Our target was a bacterial protein annotated as the putative antitoxin component of a toxin-antitoxin system, possibly just one domain of it.

Here is the target sequence: MTAEMQALISYRVEQADEALDSAQSLLERGNYRSVVNRAYYAMFYVVLALLAPMKQQTSRHAWVMTLFDRDFVKMGVFGKDFSRWLHEAFNLRQRSDYQELFTVPVEDAQTVLEHAQQFVAGVKTHITSQLSTSDAGD

And here is the starting binder, a nanobody of 115 residues: EVQLVESGGGLVQTGDSLRLSCAASGSGFELRTFAWFRQAPGKQRELVARVGFLNVTTYADFAKVRFTISRDTAKQTVYLQMSSLRPEDTAVYYCAVKFLGRSYWGQGTQVTVSS

A model of the two together, with the target as the first chain:
């Protein structure tokens, strides 16, 4: 693992952590639509961190989700709940962005944030385990 | 819940070194971002140093040369090594942790640097 790659991974994880911070603050202020947005981006950014060693530098949301499903969920690295949470958050964010009168109930905002927290923690745990294995082999 | 316990503060003289410790409870130590902050009388709390995921560190400008943040996962402890201490470093030093959108703070430890 090069220092440049490690820095990129850390940057993407910081983006994810900052998005979770924002989502928590927005939830406390009752801005539930924005909670969904920030929670989705938290998951998106940590997947970008996960994909960095594979040299797939894309910000196209559909492709990122496809790679996550193909290379991690289908390979058994993560359970199907992680795929479902990512796709559900994406769809809810899309509805929130395009449907003027769409409202997000507090319960839905709380649920998507909880899923994002578990998702981010699980992906970070995996990244740590992979880097420890690589360091031992190096 | 995460609990943070700082130690290692005290009265020292200009030019001395001091190591602060912050013991953290709870799971997920290596996934967390830890930071040291300080607050001098009449001033706002300010960042001193941060250690995040993969041990990436960030320092305030005043700390870059003289202070080093580190952590020991086996002991679940974060350290702040302070060198060449000056009277303007006198403050209460706080350990903080941020994990998954939540922040927790220790009670603080007083560092006093005399001339």
């Amino acid at each position: 693992m090069t220092a440049e790659m490690q820095a990129l991974i850390s940057y993407r994880v910081e983006q994810a952590d900052e998005a979770l911070d924002s989502a928590q603050s927005l939830l406390e202020r009752g801005n539930y639509r924005s909670v969904v947005n920030r929670a989705y981006y938290a998951m998106f950014y940590v997947v970008l961190a996960l994909l960095a060693p594979m040299k797939q530098q894309t910000s196209r949301h559909a492709w990122v989700m496809t790679l996550f499903d193909r290379d991690f969920v289908k390979m058994g690295v993560f359970g199907k709940d992680f795929s479902r949470w990512l796709h559900e958050a994406f769809n809810l964010r899309q509805r929130s962005d395009y449907q003027e009168l769409f409202t997000v109930p507090v319960e839905d905002a709380q649920t998507v944030l909880e899923h994002a927290q578990q998702f981010v923690a699980g992906v970070k745990t995996h990244i740590t385990s992979q880097l420890s294995t690589s360091d031992a082999g190096d | 819940e995460v609990q943070l316990v700082e130690s290692g503060g005290g009265l020292v003289q200009t030019g001395d070194s001091l190591r602060l410790s912050c013991a953290a409870s709870g799971s997920g130590f290596e996934l967390r971002t830890f930071a040291w902050f300080r607050q001098a009388p009449g001033k706002q709390r300010e960042l001193v140093a941060r250690v995040g995921f993969l041990n990436v560190t960030t320092y305030a400008d005043f700390a870059k040369v003289r202070f080093t943040i580190s952590r020991d996962t086996a002991k679940q402890t974060v350290y702040l090594q302070m060198s060449s201490l000056r009277p303007e470093d006198t403050a209460v030093y706080y350990c903080a942790v941020k994990f998954l959108g939540r922040s927790y703070w220790g009670q603080g430890t007083q560092v006093t640097v005399s001339s």

The site was a helical surface formed by two stretches of the target, Q6 to Q24 and Q117 to L131, with a mix of hydrophobic, polar and charged side chains. I'll number residues sequentially along each chain, without an antibody numbering scheme. Every structure and binding effect you'll hear about was computed, not measured.

At the start, the binder's L31 in CDR1 lay against the target's K124. From CDR2, F53 met the target's V13, K124 and I127, L54 met Q6, I9 and L131, and V56 met S10. From CDR3, L100 rested on the target's L20 and Q117. Each variant carried substitutions in the binder and was compared with the best design so far, which I'll call the parent.

We begin with G101R, in CDR3, a predicted regression from the parent. The glycine had only grazed the target's L20, D21 and Q24, yet with arginine the binder could not be placed reliably. An opposite charge near D21 might look attractive, but the loop may have needed glycine's small size or backbone freedom.

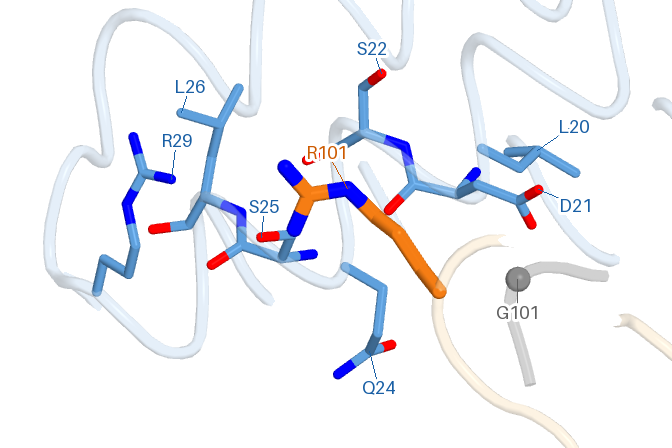
G101R overlaid on the parent's pose near the target's L20, D21 and Q24, with the old side chain gray, the new one orange and target residues blue. These views use one predicted model apiece and draw its polar contacts as dashes; some don't hold up in repeat predictions, and the text doesn't count them.

F53Q, within CDR2, was predicted to strongly disfavor binding. The phenylalanine had packed against the target's V13, K124 and I127, and the glutamine variant had no dependable binding geometry. A flexible, polar amide was probably a poor replacement for a ring on that largely hydrophobic patch.

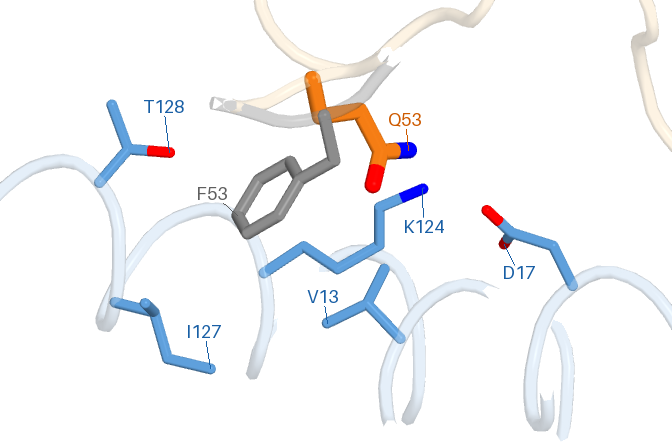
F53Q overlaid on the parent's pose, with the target's V13, K124 and I127.

Under R32K, in CDR1, predicted binding improved. Neither arginine nor lysine made a lasting contact with the target, and both are positively charged, so the contacts at this position did not explain the gain. This variant became the parent.

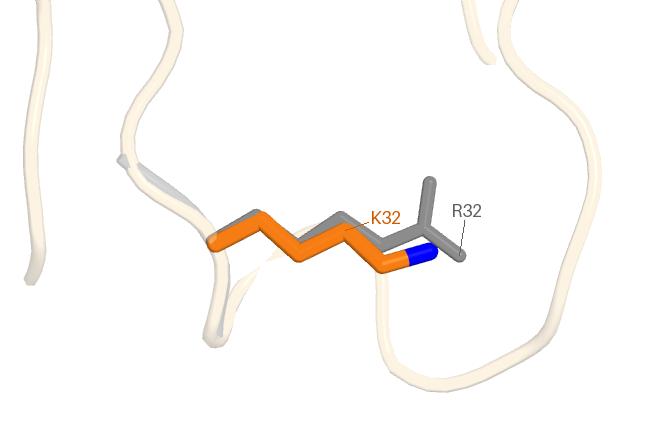
R32K, with no target residue close enough to be drawn.

L100S was an affinity-reducing change in the modelled complex. The leucine had packed against the target's L20, Q117 and A121, with a backbone hydrogen bond to Q117, whereas serine merely brushed Q24 and Q117. The binder's V56 picked up a contact with the target's S10, but that apparently could not make up for losing the leucine's hold.

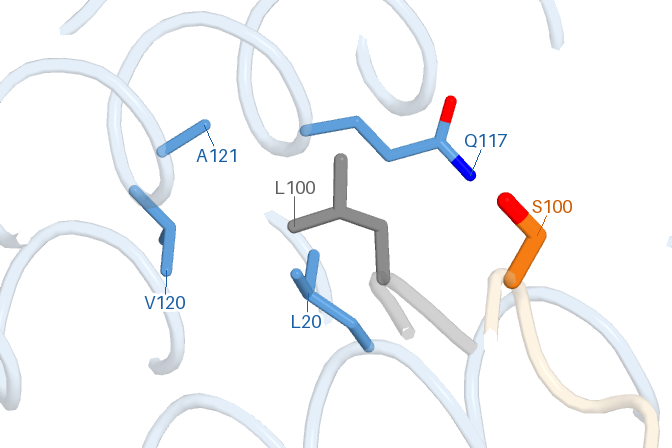
L100S beside the target's L20, Q117 and A121.

The variant with F53Y and G101K was expected to bind far less avidly than the parent. In that parent, F53 still sat on the target's V13, K124 and I127, and the backbone of G101 hydrogen-bonded to the target's D21. With both replaced, no trustworthy pose emerged, and we cannot divide the blame between them.

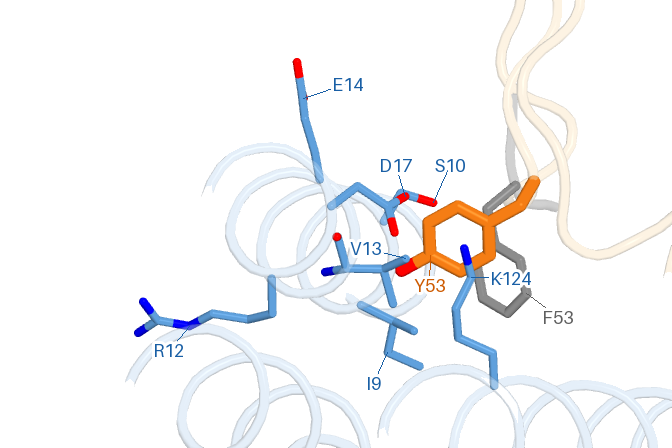
F53Y overlaid on the parent's pose, with the target's V13, D17 and K124.

L31T was a large predicted step back from the parent. Threonine kept the leucine's packing and backbone hydrogen bond with the target's K124, but no longer reached A121. Elsewhere, the binder's L100 came away from the target's L20 and A121, and L54 lost its hydrogen bond to Q6, while F53 and V56 gained contacts with S10. The shorter, branched side chain seems to have let the binder settle differently.

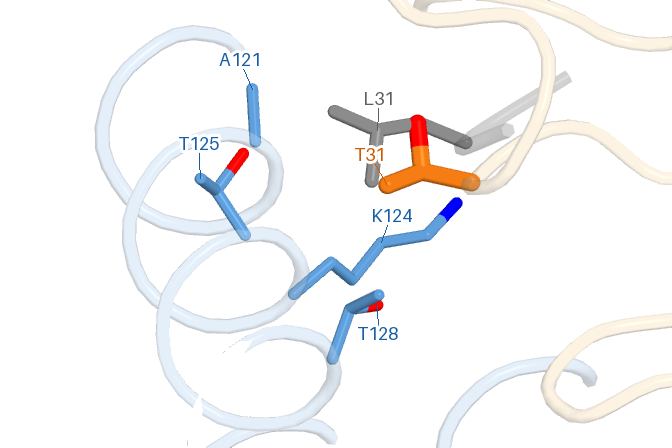
L31T beside the target's A121, K124 and T125.

G101N strongly disfavored binding in the prediction. The glycine's backbone had been hydrogen-bonded to the target's D21, and with asparagine the binder's placement became uncertain. Since a modest, neutral side chain fared poorly as well as arginine, I would suspect limited room or backbone shape here more than charge.

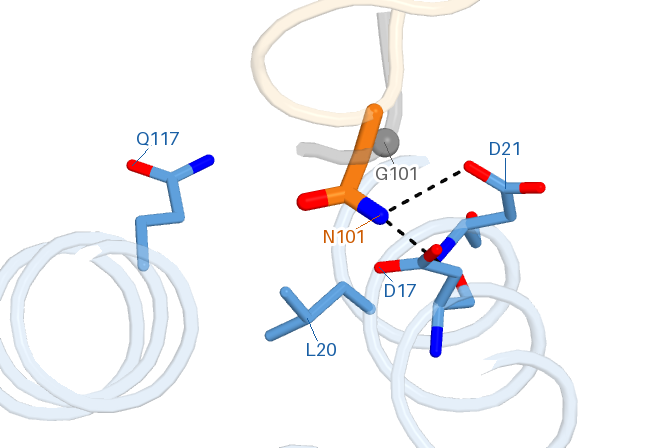
G101N near the target's D17, L20 and D21.

With F99W and S103K together in CDR3, computed binding improved. The phenylalanine had made no persistent contact, but the larger tryptophan reached the target's A121, whose small methyl group leaves room for a broad ring. Position 103 stayed clear of the target as either serine or lysine. The gain came even though the binder's L54 lost its hydrogen bond to the target's Q6 and L100 lost its packing on L20. Tryptophan offered the visible explanation, but the credit belonged to the pair, and both went into the new parent.

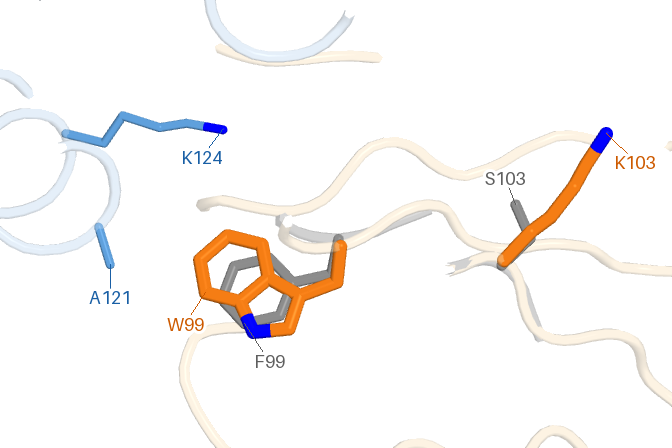
F99W and S103K, with the target's A121 and K124.

F53L came out as a sharply affinity-reducing change in the model. By now the phenylalanine covered the target's T128 as well as V13, K124 and I127, and leucine gave no reliable pose. So being hydrophobic was not enough, and the patch probably called for the ring's size and flat shape.

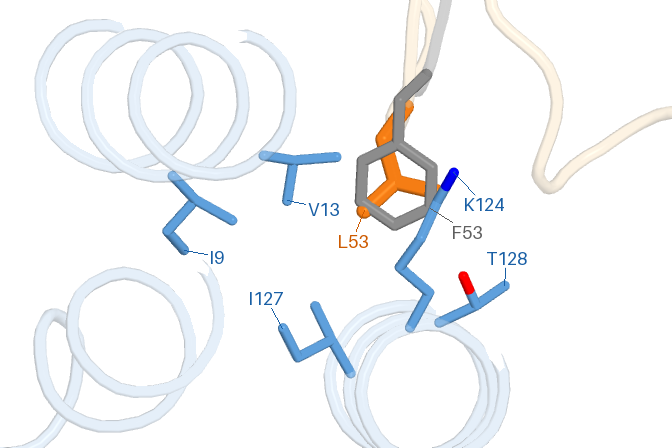
F53L among the target's V13, K124, I127 and T128.

The W99L variant was predicted to bind much less avidly than its parent. Leucine did not maintain the tryptophan's contact with the target's A121. The binder's F53 also slipped off the target's T128, although L54 regained its contacts with Q6. This isolated position 99 and suggested that the large ring mattered, without telling us what K103 contributed.

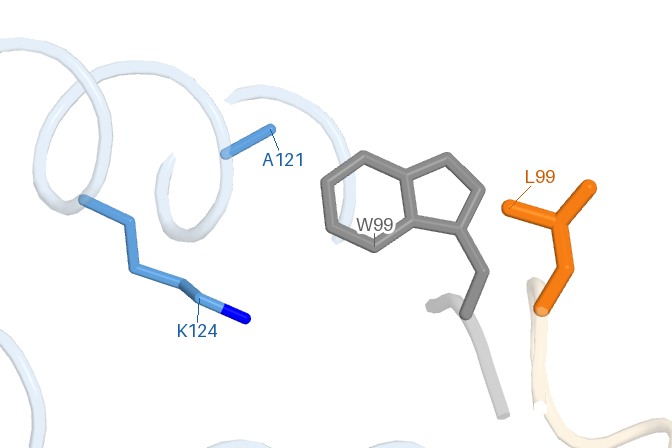
W99L beside the target's A121 and K124.

For L54G, the prediction was a regression from the parent. The leucine had packed against the target's I9 and L131, while glycine only skimmed S10, and the neighboring F53 again lost the target's T128. Removing the side chain presumably left that hydrophobic pair without a partner.

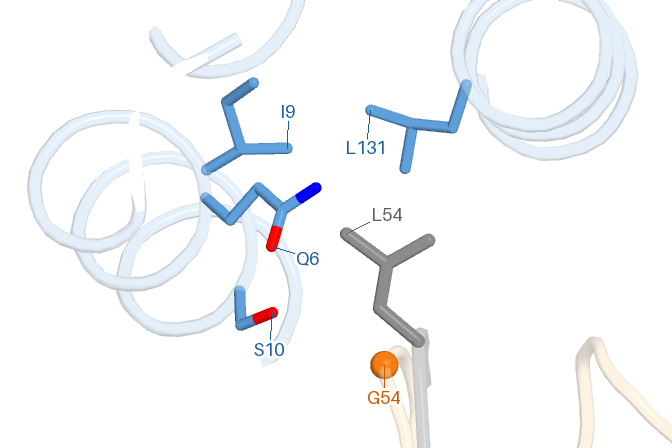
L54G near the target's I9, S10 and L131.

L100V was computed to weigh heavily against binding. Valine kept both the packing and the backbone hydrogen bond with the target's Q117, so locally little appeared to change. Over in CDR2, however, F53 lost the target's T128 and L54 lost I9. A shorter side chain, branched next to the backbone, may have shifted how the whole binder sat.

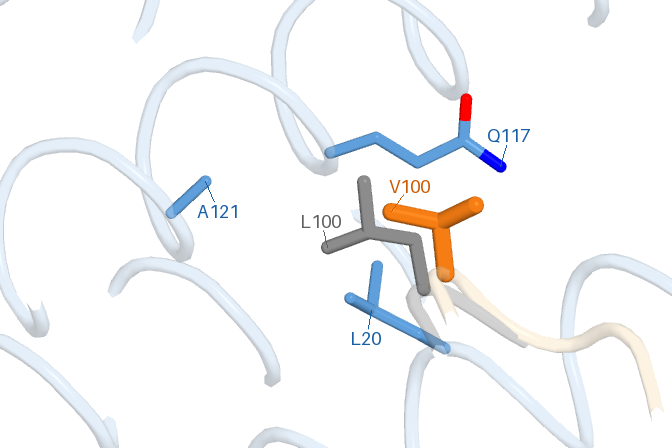
L100V beside the target's L20, Q117 and A121.

Under F53Y and L100Y together, predicted binding was severely impaired. Y100 retained the leucine's contacts with the target's Q117. Y53 stayed on the target's V13 and K124 and formed hydrogen bonds to T128 and to the backbone of K124 and T128, but gave up packing on I127 and T128. Notice that extra hydrogen bonds did not guarantee a better design. Trading hydrophobic packing for polar contacts may have been costly, though neither tyrosine was tested alone.

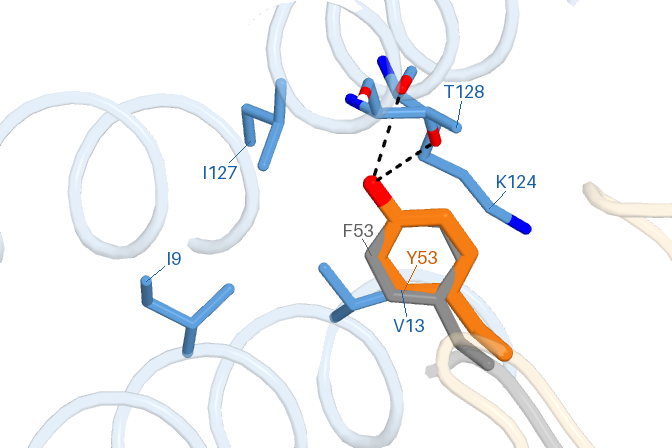
F53Y among the target's V13, K124, I127 and T128.

K98R, in CDR3, was an affinity-enhancing change in the modelled complex. Lysine had packed against the target's D21 and formed a salt bridge with it. Arginine kept those interactions and extended the salt bridging to E14 and D17. These acidic residues line up along one face of a helix, and arginine's broad guanidinium group was probably better able to span them. This variant became the parent.

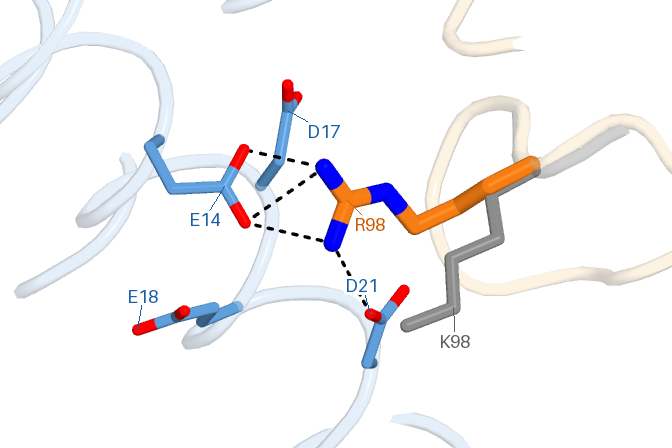
R98 replacing lysine in the K98R variant, beside the target's E14, D17 and D21.

The variant carrying R98Y and R102K was expected to bind far less avidly than the parent. Tyrosine had no stable contact where arginine had bridged to the target's E14, D17 and D21. At position 102, a glancing contact with the target's D21 and Q24 shrank to Q24 alone. The lost salt bridges were the likelier cause, although the two substitutions were not separated.

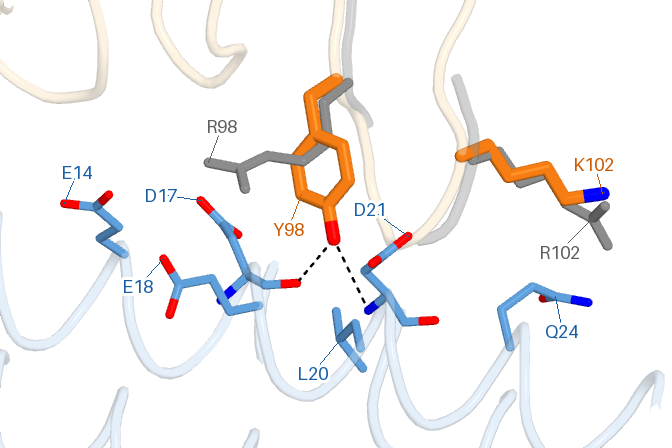
R98Y and R102K, with the target's E14, D17, D21 and Q24.

N55D with T58S, both in CDR2, brought essentially no predicted change from the parent. Neither position engaged the target consistently, before or after, which may be why even an added negative charge was tolerated. The parent was kept.

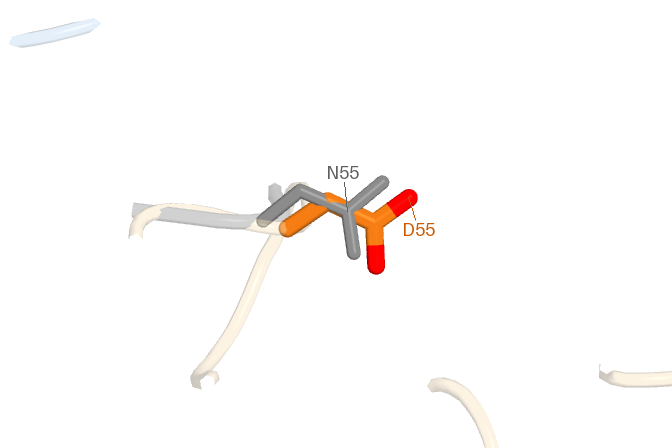
N55D, with no target residue near enough to be shown.

T58S on its own had a roughly neutral influence on computed binding. Serine, like threonine, stayed off the target. The binder's R98 gained some packing against the target's D17, but with no clear benefit, and the substitution was not carried forward.

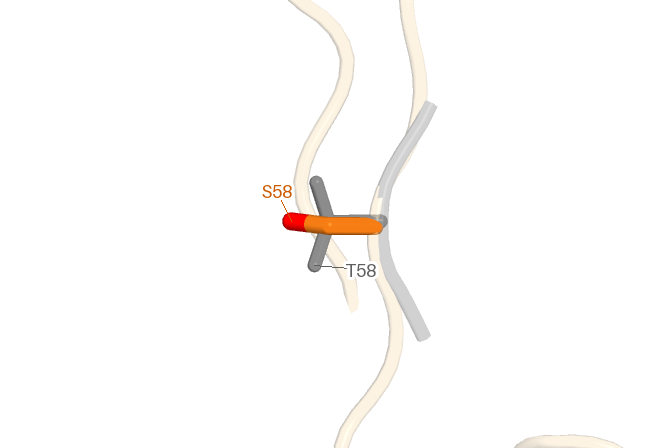
T58S, with no target residue within drawing range.

The best design overall therefore carried R32K, K98R, F99W and S103K. It was predicted to bind far better than the starting nanobody, and its interface was modelled with confidence.

Here is its sequence: EVQLVESGGGLVQTGDSLRLSCAASGSGFELKTFAWFRQAPGKQRELVARVGFLNVTTYADFAKVRFTISRDTAKQTVYLQMSSLRPEDTAVYYCAVRWLGRKYWGQGTQVTVSS

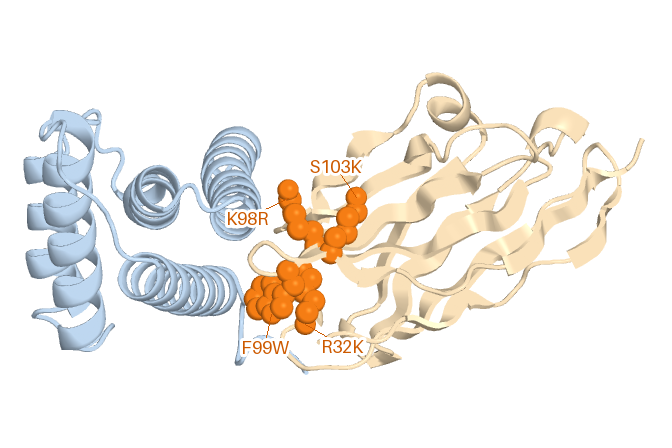
The whole final complex, with the target pale blue, the binder pale orange and the side chains that differ from the start as orange spheres.

So what did this target want from a binder? From CDR2, the predictions favored phenylalanine at 53, against the target's V13, K124, I127 and T128, and leucine at 54, covering I9 and L131. From CDR1, they favored leucine at 31, packed on the target's K124 and T125 with a backbone hydrogen bond to K124. From CDR3, they favored arginine at 98 for the target's acidic E14, D17 and D21, tryptophan at 99 over A121, and leucine at 100 against Q117 and A121. Lysine at 32 helped for reasons the contacts did not reveal, and lysine at 103 was never assessed by itself.

The predictions argued against shrinking the binder's hydrophobic side chains at 31, 53, 54, 99 or 100, and against replacing the glycine at 101. Variants with tyrosine at 53, or without the positive charge at 98, also fared poorly, though always alongside another substitution. Positions 55 and 58 tolerated the small changes tried. Overall, the predictions favored well-fitted hydrophobic side chains across the two helical stretches, with an arginine facing the target's row of acids.